# Antibody Fv variants against a DUF6036 domain-containing protein from Myxococcota

Target sequence: MVNSDFSDLLATFNAHAVEYLVVGAHALAAHGHVRATKDMDVWVRPSAENSTRVLRALAAFGAPLQDLCADDLAGPGLIFQIGVAPVRIDVITAIDGVAFSDAWLDRVEANLGGILVPVLSRHYLIVNKKASGRLQDLADVEWLVKNAR

Starting Fv, numbered sequentially along each chain: VH: DVQLQESGPSLVKPSQTLSLTCSVTGDSGGGVGWSWIRKFPGNRLEYMGYVDQEGDANYNPSLKSRISITRDTSKNQYYLDLNSVTTEDTATYYCANIAPDYWGQGTLVTVSA VL: DIVLTQSPATLSVTPGNSVSLSCRASQSIDFLLHWYQQKSHESPRLLIKYASERHSGIPSRFRGRGRGTRFRLSINSVETEDFGMYFCQQFLGITQTFGGGTKLEIK

A model of the two together, with the target as the first chain:
């Protein structure tokens, strides 16, 4: 299930040609393993060109940008939160164990809330969860291997 | 880069508790989970257990009643306690991260009367 | 428990020749297998991660292949520094297991 704010943001990213990947629990759900979650994690390519597109899309969506600038989004390791619990979207520039360019080449398409969005592949979702290493992450990997492909 | 160093006694008597410390230096150490692995004489490797970044642990079932793995995030240290040791616990003990890019140097522990 | 069976137990090879080491899993582990080299009195050194990806700094003469239950490590044109023990490790889920090792020694 996708909150309408989540699909509206992603539709806005699509309209601005933002290069991004849905990761985390919503990516897991796109691969068939649905777990309760309040947060959406959106991984954006950390490049100068894409950072400008992200900022424009966030402004068009109506997100409060505060001090966020393109240079912040061009580097790895940023987390920019939109909203608060129970509806939060994290725009991030890195995930554990995976390079954006590698994940981008292997991306899959999914329908989230009526829109088509790029999602982290099963392969890189497994790699990411192994690198993150929480016991739940490792349980998710076991599920993904058993319910393959 | 992350570096790992095991420390602790090299000789432990049977029936005692073997206690080892893994000290982690370098970036990102506190955000990932860590394993203890041992190598027996004859080159057999055995996974002993794992503690994740939230402090939750999982243990090899063959050790489950004797093992404890804990952490102190303020010191960036991870601890192995193995109770009621026998000579069959003689091995080189390693700490490593869960995506094992990083292994410690290993410490030989001999269990002998 | 997932059992990893490595073969052969020992390989004797003249430097310059090529070798292939086998690791077989008792059940599918997809691509979740690492290969390590361990020389005497050293810690294991990661060679290949995720079945086929060379770790940073590993020479191109090392190649990993496989998926599911059958995996292979190839070393083209063995160099004198390559002698030692080679282990495969599965890390599906939380519990890990290791193969029994292959000793690569000079002929």
């Amino acid at each position: 299930m996708v909150n309408s704010d989540f699909s509206d943001l992603l539709a806005t990213f699509n309209a601005h040609a933002v290069e991004y990947l849905v990761v985390g629990a919503h990516a897991l759900a796109a691969h068939g393993h649905v777990r309760a979650t309040k947060d959406m994690d959106v991984w954006v390519r950390p490049s100068a060109e894409n950072s400008t597109r992200v900022l424009r899309a966030l402004a068009a969506f109506g997100a409060p940008l505060q001090d966020l600038c393109a240079d912040d989004l061009a580097g790895p390791g940023l987390i920019f939160q939109i909203g608060v619990a129970p509806v939060r979207i994290d725009v991030i520039t890195a995930i554990d164990g995976v390079a954006f360019s590698d994940a981008w080449l292997d991306r899959v398409e999914a329908n989230l809330g009526g829109i088509l969005v790029p999602v982290l592949s099963r392969h890189y979702l497994i790699v990411n969860k192994k690198a993150s290493g929480r016991l739940q992450d490792l349980a998710d990997v076991e599920w993904l291997v058993k319910n393959a492909r | 880069d992350v570096q790992l160093q095991e420390s602790g006694p090299s000789l432990v008597k049977p029936s005692q508790t073997l206690s080892l410390t893994c000290s982690v230096t370098g970036d990102s150490g506190g955000g990932v989970g860590w394993s203890w692995i041992r190598k027996f004489p004859g080159n057999r490797l055995e996974y002993m257990g794992y503690v994740d970044q939230e402090g939750d642990a999982n243990y090899n079932p063959s050790l489950k009643s004797r093992i404890s793995i804990t952490r102190d995030t303020s010191k960036n240290q991870y601890y192995l306690d193995l109770n009621s040791v026998t000579t069959e616990d003689t091995a080189t003990y390693y700490c490593a991260n869960i995506a094992p890019d990083y292994w410690g140097q290993g410490t030989l522990v001999t269990v002998s009367a | 428990d997932i059992v990893l069976t490595q073969s052969p137990a020992t390989l004797s090879v003249t430097p310059g020749n090529s070798v292939s080491l086998s690791c077989r899993a008792s059940q599918s582990i997809d691509f979740l297998l690492h290969w390590y080299q361990q020389k005497s009195h050293e810690s294991p050194r990661l060679l290949i991660k995720y079945a086929s990806e060379r770790h940073s700094g590993i020479p191109s003469r090392f190649r990993g292949r496989g998926r599911g239950t059958r995996f292979r490590l190839s070393i083209n044109s063995v160099e004198t520094e390559d002698f030692g023990m080679y282990f495969c490790q599965q890390f599906l889920g939380i519990t890990q297991t290791f193969g029994g090792g292959t000793k690569l020694e000079i002929k």

All structures and outcomes below are model predictions, and none has been checked by experiment.

## Heavy Y50Q

Heavy Tyr50, in CDR-H2, hydrogen-bonds to the backbone of target Gly133 and packs against Leu135 and Leu138. With glutamine here, predicted binding is essentially unchanged, so the starting design remains the parent. Gln50 only grazes Gly133 and Leu138, and light Ile94 loses its backbone hydrogen bond to target Glu142. The contacts do not explain why these losses are tolerated.

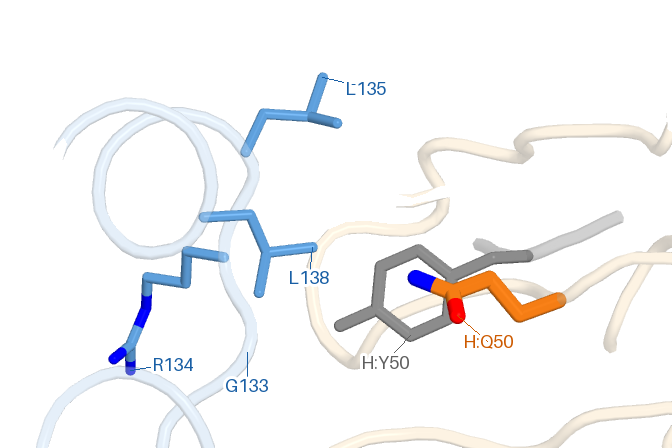
Heavy Y50Q beside target Gly133, Arg134, Leu135 and Leu138, with the old side chain gray, the new one orange and target residues blue. The close-ups each come from a single predicted structure, whose polar contacts are dashed; the discussion ignores those that don't recur across predictions.

## Heavy G31I+Y50T+A57Q

Alongside the Tyr50 replacement, this variant edits heavy Gly31 (CDR-H1) and Ala57 (CDR-H2), which brush target Ser132 and Leu135, respectively. The combination is computed to be strongly unfavorable and is dropped. No reliable binding mode emerges, and the loss cannot be assigned to one edit.

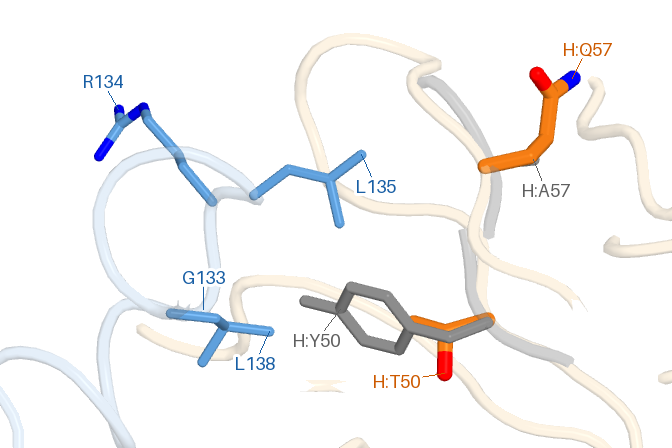
Heavy Y50T+A57Q overlaid on the parent's pose, near target Gly133, Arg134, Leu135 and Leu138.

## Light F91S

Light Phe91, in CDR-L3, rests against target Lys130 and hydrogen-bonds to it through its own backbone. The serine variant outperforms the parent in silico and becomes the new parent. Ser91 keeps the hydrogen bond but gives up the packing. The backbone interaction therefore seems to be what counts, and a smaller side chain may ease crowding around the lysine.

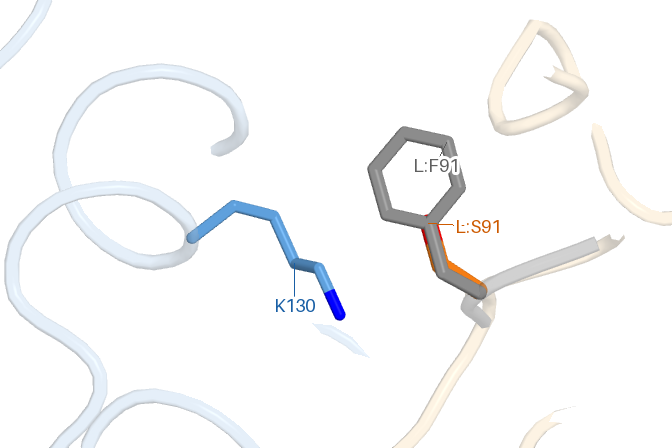
Light F91S next to target Lys130.

## Heavy D56L+N58T + light D30Y

In CDR-H2, heavy Asp56 lies against target Leu135, which Asn58 touches only lightly. Light Asp30, in CDR-L1, forms a salt bridge with target Arg122 and contacts Val145. This variant is expected to be a much weaker binder, and its placement is uncertain. Tyrosine cannot supply the charge that pairs with Arg122, a plausible cost, although the heavy edits may contribute.

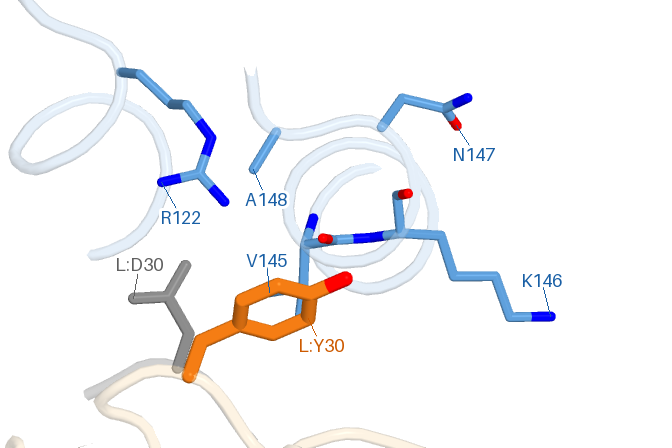
Light D30Y overlaid on the parent's pose, near target Arg122 and Val145 through Ala148.

## Light F31T

Light Phe31, in CDR-L1, covers His123, Ile126 and Val127 on a target helix. Threonine sharply reduces predicted binding, leaving no dependable model of the complex. Its short, partly polar side chain probably cannot cover this largely hydrophobic patch as the phenyl ring does.

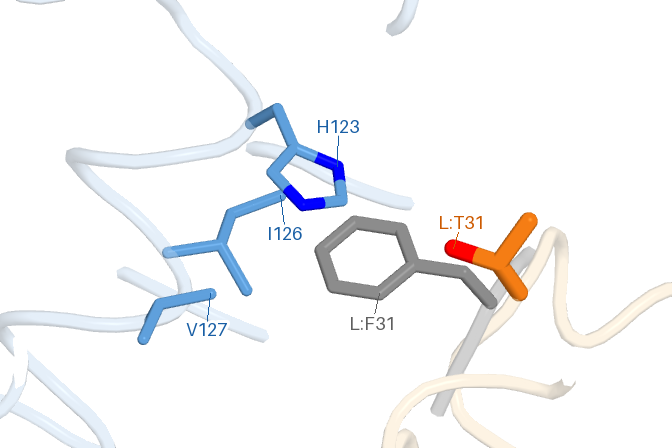
Light F31T overlaid on the parent's pose, against target His123, Ile126 and Val127.

## Light I94Y

Light Ile94, in CDR-L3, contacts target Leu135 and Leu138, while its backbone hydrogen-bonds to Glu142. By the score, the tyrosine variant is far inferior. It cannot be positioned with confidence, perhaps because a broad, rigid ring fits poorly where an aliphatic chain meets the leucines.

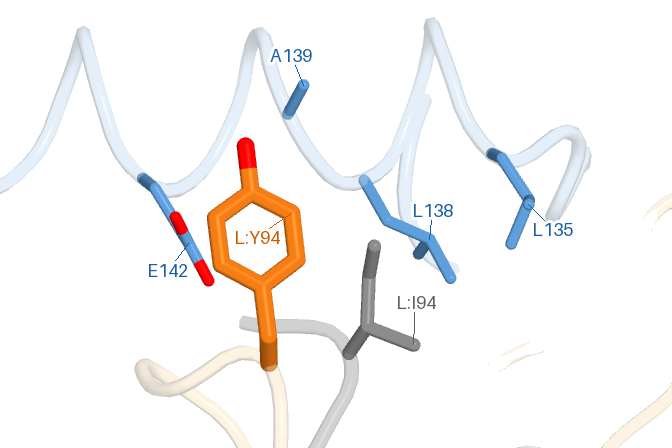
Light I94Y overlaid on the parent's pose, near target Leu135, Leu138, Ala139 and Glu142.

## Heavy D52S + light F31Y+L32Q

Heavy Asp52, in CDR-H2, sits against target Arg134 and hydrogen-bonds to the Leu135 backbone. In CDR-L1, light Phe31 covers its helical patch and Leu32 touches target Ile126. Replacing all three is computed to be highly unfavorable, with no convincing pose. Both light edits bring polar groups to a hydrophobic surface, while serine removes a negative charge near Arg134. Any of these could be responsible.

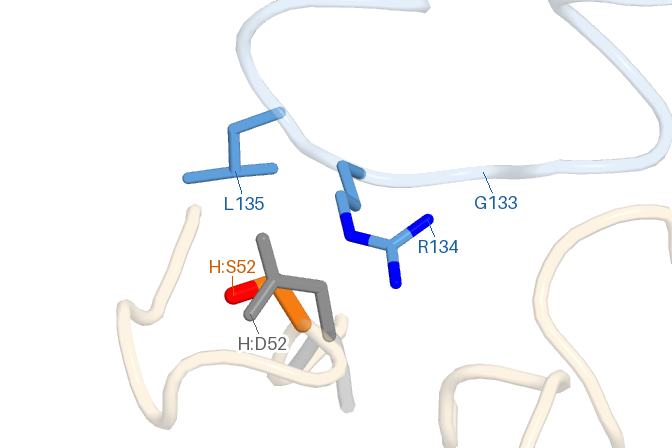
Heavy D52S overlaid on the parent's pose, beside target Gly133, Arg134 and Leu135.

## Light L32G+Y50W+I94F

Light Leu32 contacts target Ile126, light Tyr50 (CDR-L2) contacts Val127, and light Ile94 meets Leu135 and Leu138. The variant underperforms by a wide margin in silico. Its binding mode is unresolved. Glycine removes a packing side chain and the other edits add bulk; Phe94 may share the difficulty of Tyr94, though its effect is not isolated.

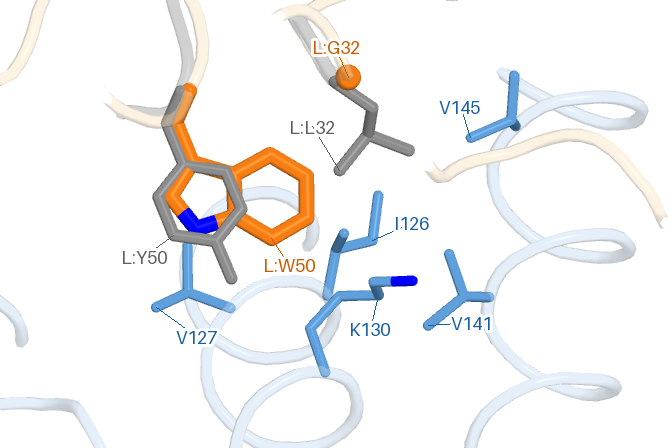
Light Y50W+L32G overlaid on the parent's pose, near target Ile126, Val127, Lys130, Val141 and Val145.

## Light D30I+F31Y+L92I

These edits replace light Asp30, the partner of target Arg122, its neighbor Phe31, and Leu92 in CDR-L3, which contacts target Val145. Predicted binding is greatly reduced, and no trustworthy pose is found. Although two edits look conservative, the set removes the salt bridge's acid and adds a hydroxyl to the ring covering Ile126 and Val127, either of which may be costly.

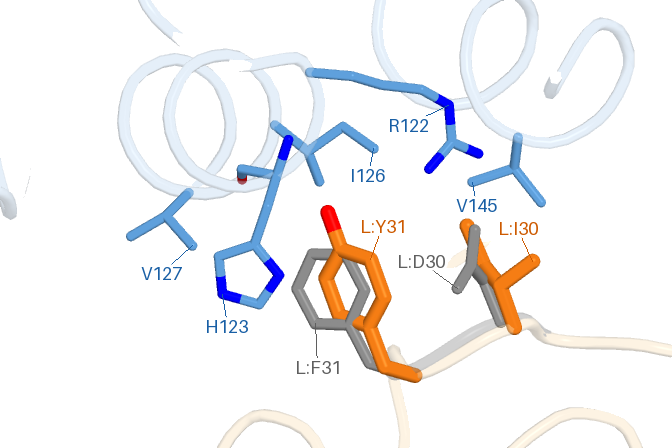
Light F31Y+D30I overlaid on the parent's pose, near target Arg122, His123, Ile126, Val127 and Val145.

## Heavy D52W + light F31H+G93K

Heavy Asp52 engages target Arg134 and Leu135, light Phe31 covers the helix, and light Gly93 (CDR-L3) makes a backbone hydrogen bond to target Lys130. A much weaker binder is expected from these edits. The Fv adopts a different pose: Trp52 meets target Lys130, Leu138 and Val141, His31 contacts Ala36 and hydrogen-bonds to its backbone, and Lys93 skims Leu135. The original arrangement apparently cannot accommodate this combination.

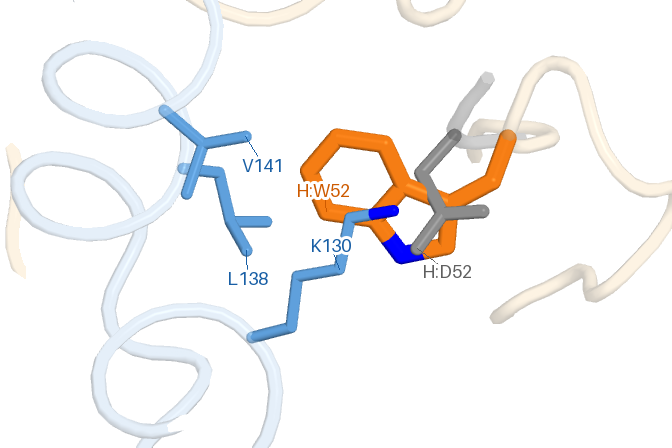
Heavy D52W near target Lys130, Leu138 and Val141, with the parent overlaid on the variant's pose.

## Heavy Q53P+I98N+A99L

In the parent, heavy Gln53 (CDR-H2) hydrogen-bonds to the backbone of target Ser132 and leans on Arg134. In CDR-H3, Ile98 contacts target Leu138, and Ala99 has no persistent contact. Predicted binding is improved, and this variant becomes the parent.

Pro53 lies against target Gly133 and Arg134, Asn98 hydrogen-bonds to the Lys130 backbone, and Leu99 still makes no steady contact. Heavy Asp52 gains packing with target Leu135 and light Leu92 with Glu142, while light Gly93 loses its bond to Lys130. Proline may stiffen CDR-H2 against the target loop, and the asparagine amide suits an exposed backbone, but their contributions cannot be separated.

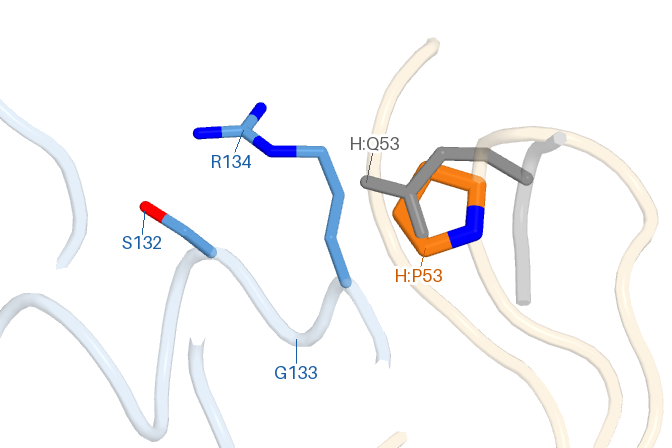
Heavy Q53P beside target Ser132, Gly133 and Arg134.

## Heavy Y50T+P53W + light S91I

Heavy Tyr50 contacts target Gly133, Leu135 and Leu138, heavy Pro53 contacts Gly133 and Arg134, and light Ser91 bonds to Lys130. This variant is inferior by the score and is not kept. Thr50 makes no lasting contact, Trp53 retains only Arg134, and heavy Asp52 loses its hold on Arg134 and Leu135. Light Ile91 keeps the backbone bond and adds packing with Lys130, which seems insufficient to offset the loosening of CDR-H2.

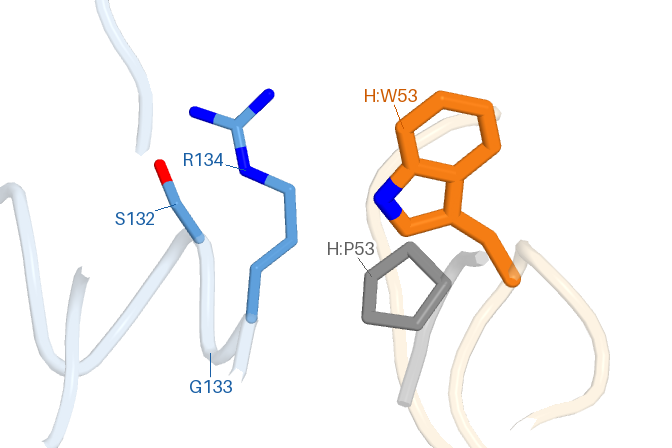
Heavy P53W beside target Ser132, Gly133 and Arg134.

## Light Y50I

Light Tyr50 now lies against both target Val127 and Lys130. Isoleucine is computed to be very unfavorable, and the complex is no longer modelled reliably. Hydrophobicity alone appears inadequate: a shorter, branched side chain probably cannot span the valine and the lysine's aliphatic stem as the flat ring does.

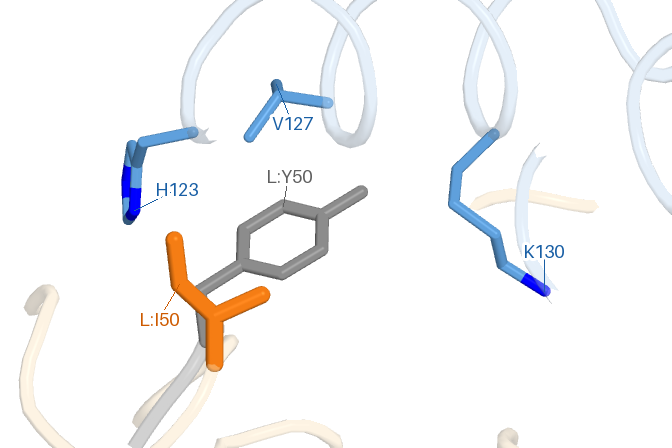
Light Y50I overlaid on the parent's pose, near target His123, Val127 and Lys130.

## Heavy A57I

Heavy Ala57 makes only glancing contact with target Leu135. The isoleucine variant performs about as well as the parent in silico, and the parent is retained. Ile57 is just as marginal, suggesting that its extra carbons find little target surface to bury.

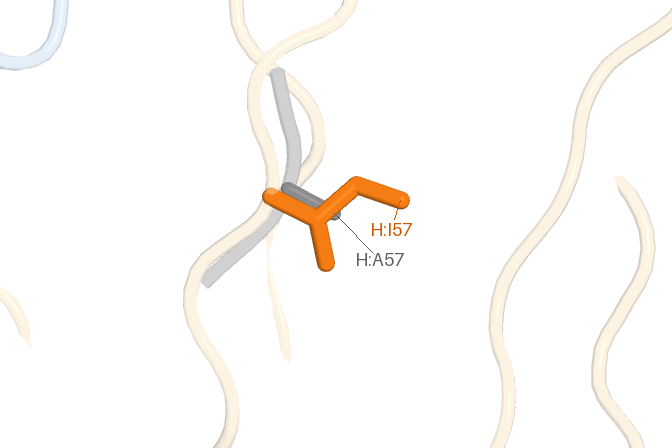
Heavy A57I, with no target residue close enough to be drawn.

## Heavy D52L+D56R + light S91D

Heavy Asp52 contacts target Arg134 and Leu135 and bonds to the latter's backbone. Heavy Asp56 also meets Leu135, and light Ser91 bonds to target Lys130. The variant is expected to be a weaker binder, so the parent stays.

Light Asp91 keeps the backbone bond and adds packing and a salt bridge with Lys130, to which light Gly93 also bonds again. However, heavy Leu52 touches Gly133 and Arg134 without the hydrogen bond, Arg56 has no stable contact, Tyr50 leaves both leucines, and Pro53 leaves Gly133. Losing two acids near Arg134 and disturbing this packing likely outweighs the new ion pair.

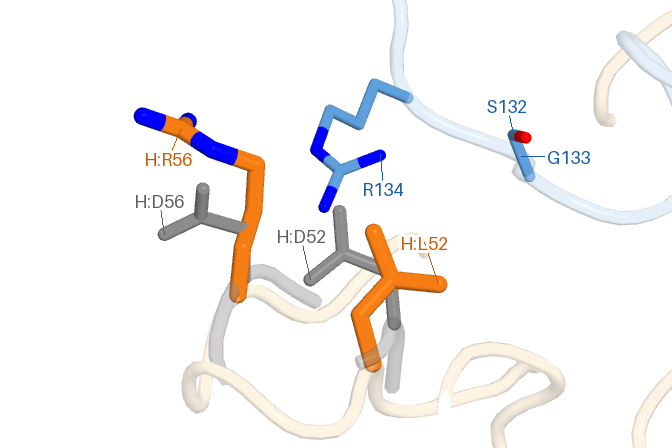
Heavy D52L+D56R near target Ser132, Gly133 and Arg134, with the parent overlaid on the variant's pose.

## Heavy G31R + light D30N+L92V

Heavy Gly31 grazes target Ser132, light Asp30 pairs with Arg122 and touches Val145, and light Leu92 contacts Glu142 and Val145. Predicted binding falls steeply. The Fv moves to another surface, where heavy Arg31 meets target Glu19 and Trp104 near the like-charged Arg107, while light Asn30 and Val92 merely brush Ala59 and Ala60, respectively. Neutralizing Asp30 and shortening Leu92 may weaken the original site, although Arg31 could also drive the shift.

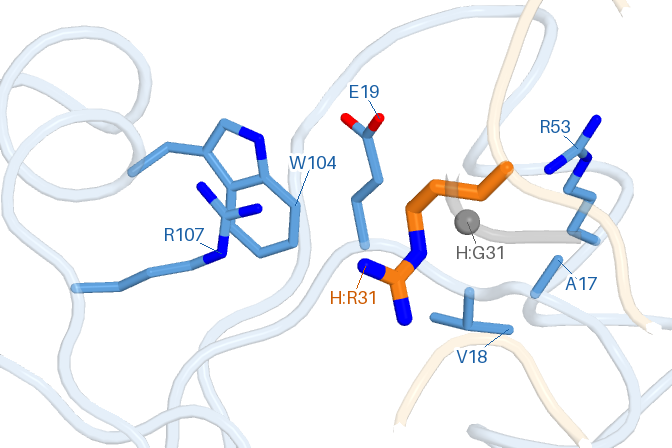
Heavy G31R near target Glu19, Trp104 and Arg107, with the parent overlaid on the variant's pose.

## Heavy G31K+D101E + light I94M

Heavy Gly31 lies at the edge of target Ser132, heavy Asp101 (CDR-H3) makes no consistent contact, and light Ile94 now packs only against Leu138. The set is computed to be roughly neutral and is not adopted. Lys31 and Glu101 add no substantial contacts. Met94 reaches target Leu135, Leu138 and Ala139 and restores the backbone bond to Glu142. Its flexible chain seems to fit, but the added contacts bring no net predicted gain in this combination.

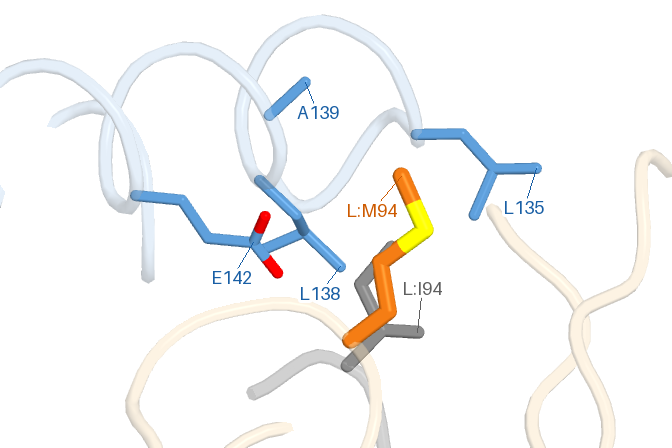
Light I94M near target Leu135, Leu138, Ala139 and Glu142.

## Final design and target preferences

The best design carries light F91S and heavy Q53P+I98N+A99L. It is far superior to the starting design by the score, and its interface is modelled with confidence.

Final Fv: VH: DVQLQESGPSLVKPSQTLSLTCSVTGDSGGGVGWSWIRKFPGNRLEYMGYVDPEGDANYNPSLKSRISITRDTSKNQYYLDLNSVTTEDTATYYCANNLPDYWGQGTLVTVSA VL: DIVLTQSPATLSVTPGNSVSLSCRASQSIDFLLHWYQQKSHESPRLLIKYASERHSGIPSRFRGRGRGTRFRLSINSVETEDFGMYFCQQSLGITQTFGGGTKLEIK

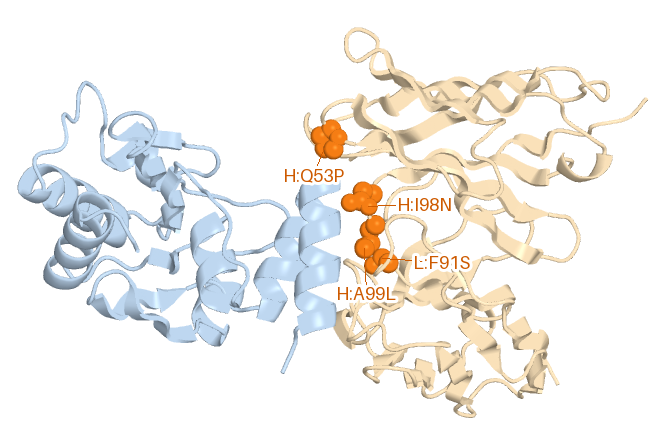
The final complex, with the target pale blue, the binder pale orange and side chains that differ from the start as orange spheres.

On the target's helices, the predictions favor light Phe31 over His123, Ile126 and Val127, and light Tyr50 across Val127 and Lys130; single edits to smaller, nonaromatic residues are very costly at both. Light 91 does better with serine than phenylalanine, its backbone supplying the bond to Lys130. Light 94 suits an aliphatic or flexible chain near Leu138, rather than a ring. Combined edits also suggest keeping light Asp30 opposite Arg122 and the leucines at light 32 and 92.

Around the target's Gly133–Arg134 loop and the adjoining Leu135, the predictions favor heavy Asp52, Pro53 and Asp56, with heavy Asn98 reaching the Lys130 backbone, although this evidence comes from combinations. Heavy 50 tolerates glutamine as well as tyrosine, and heavy 57 accepts isoleucine without benefit. The predictions argue against stripping the light-chain aromatics at 31 and 50, removing the acids near the target's arginines, or adding contacts at the expense of the CDR-H2 fit.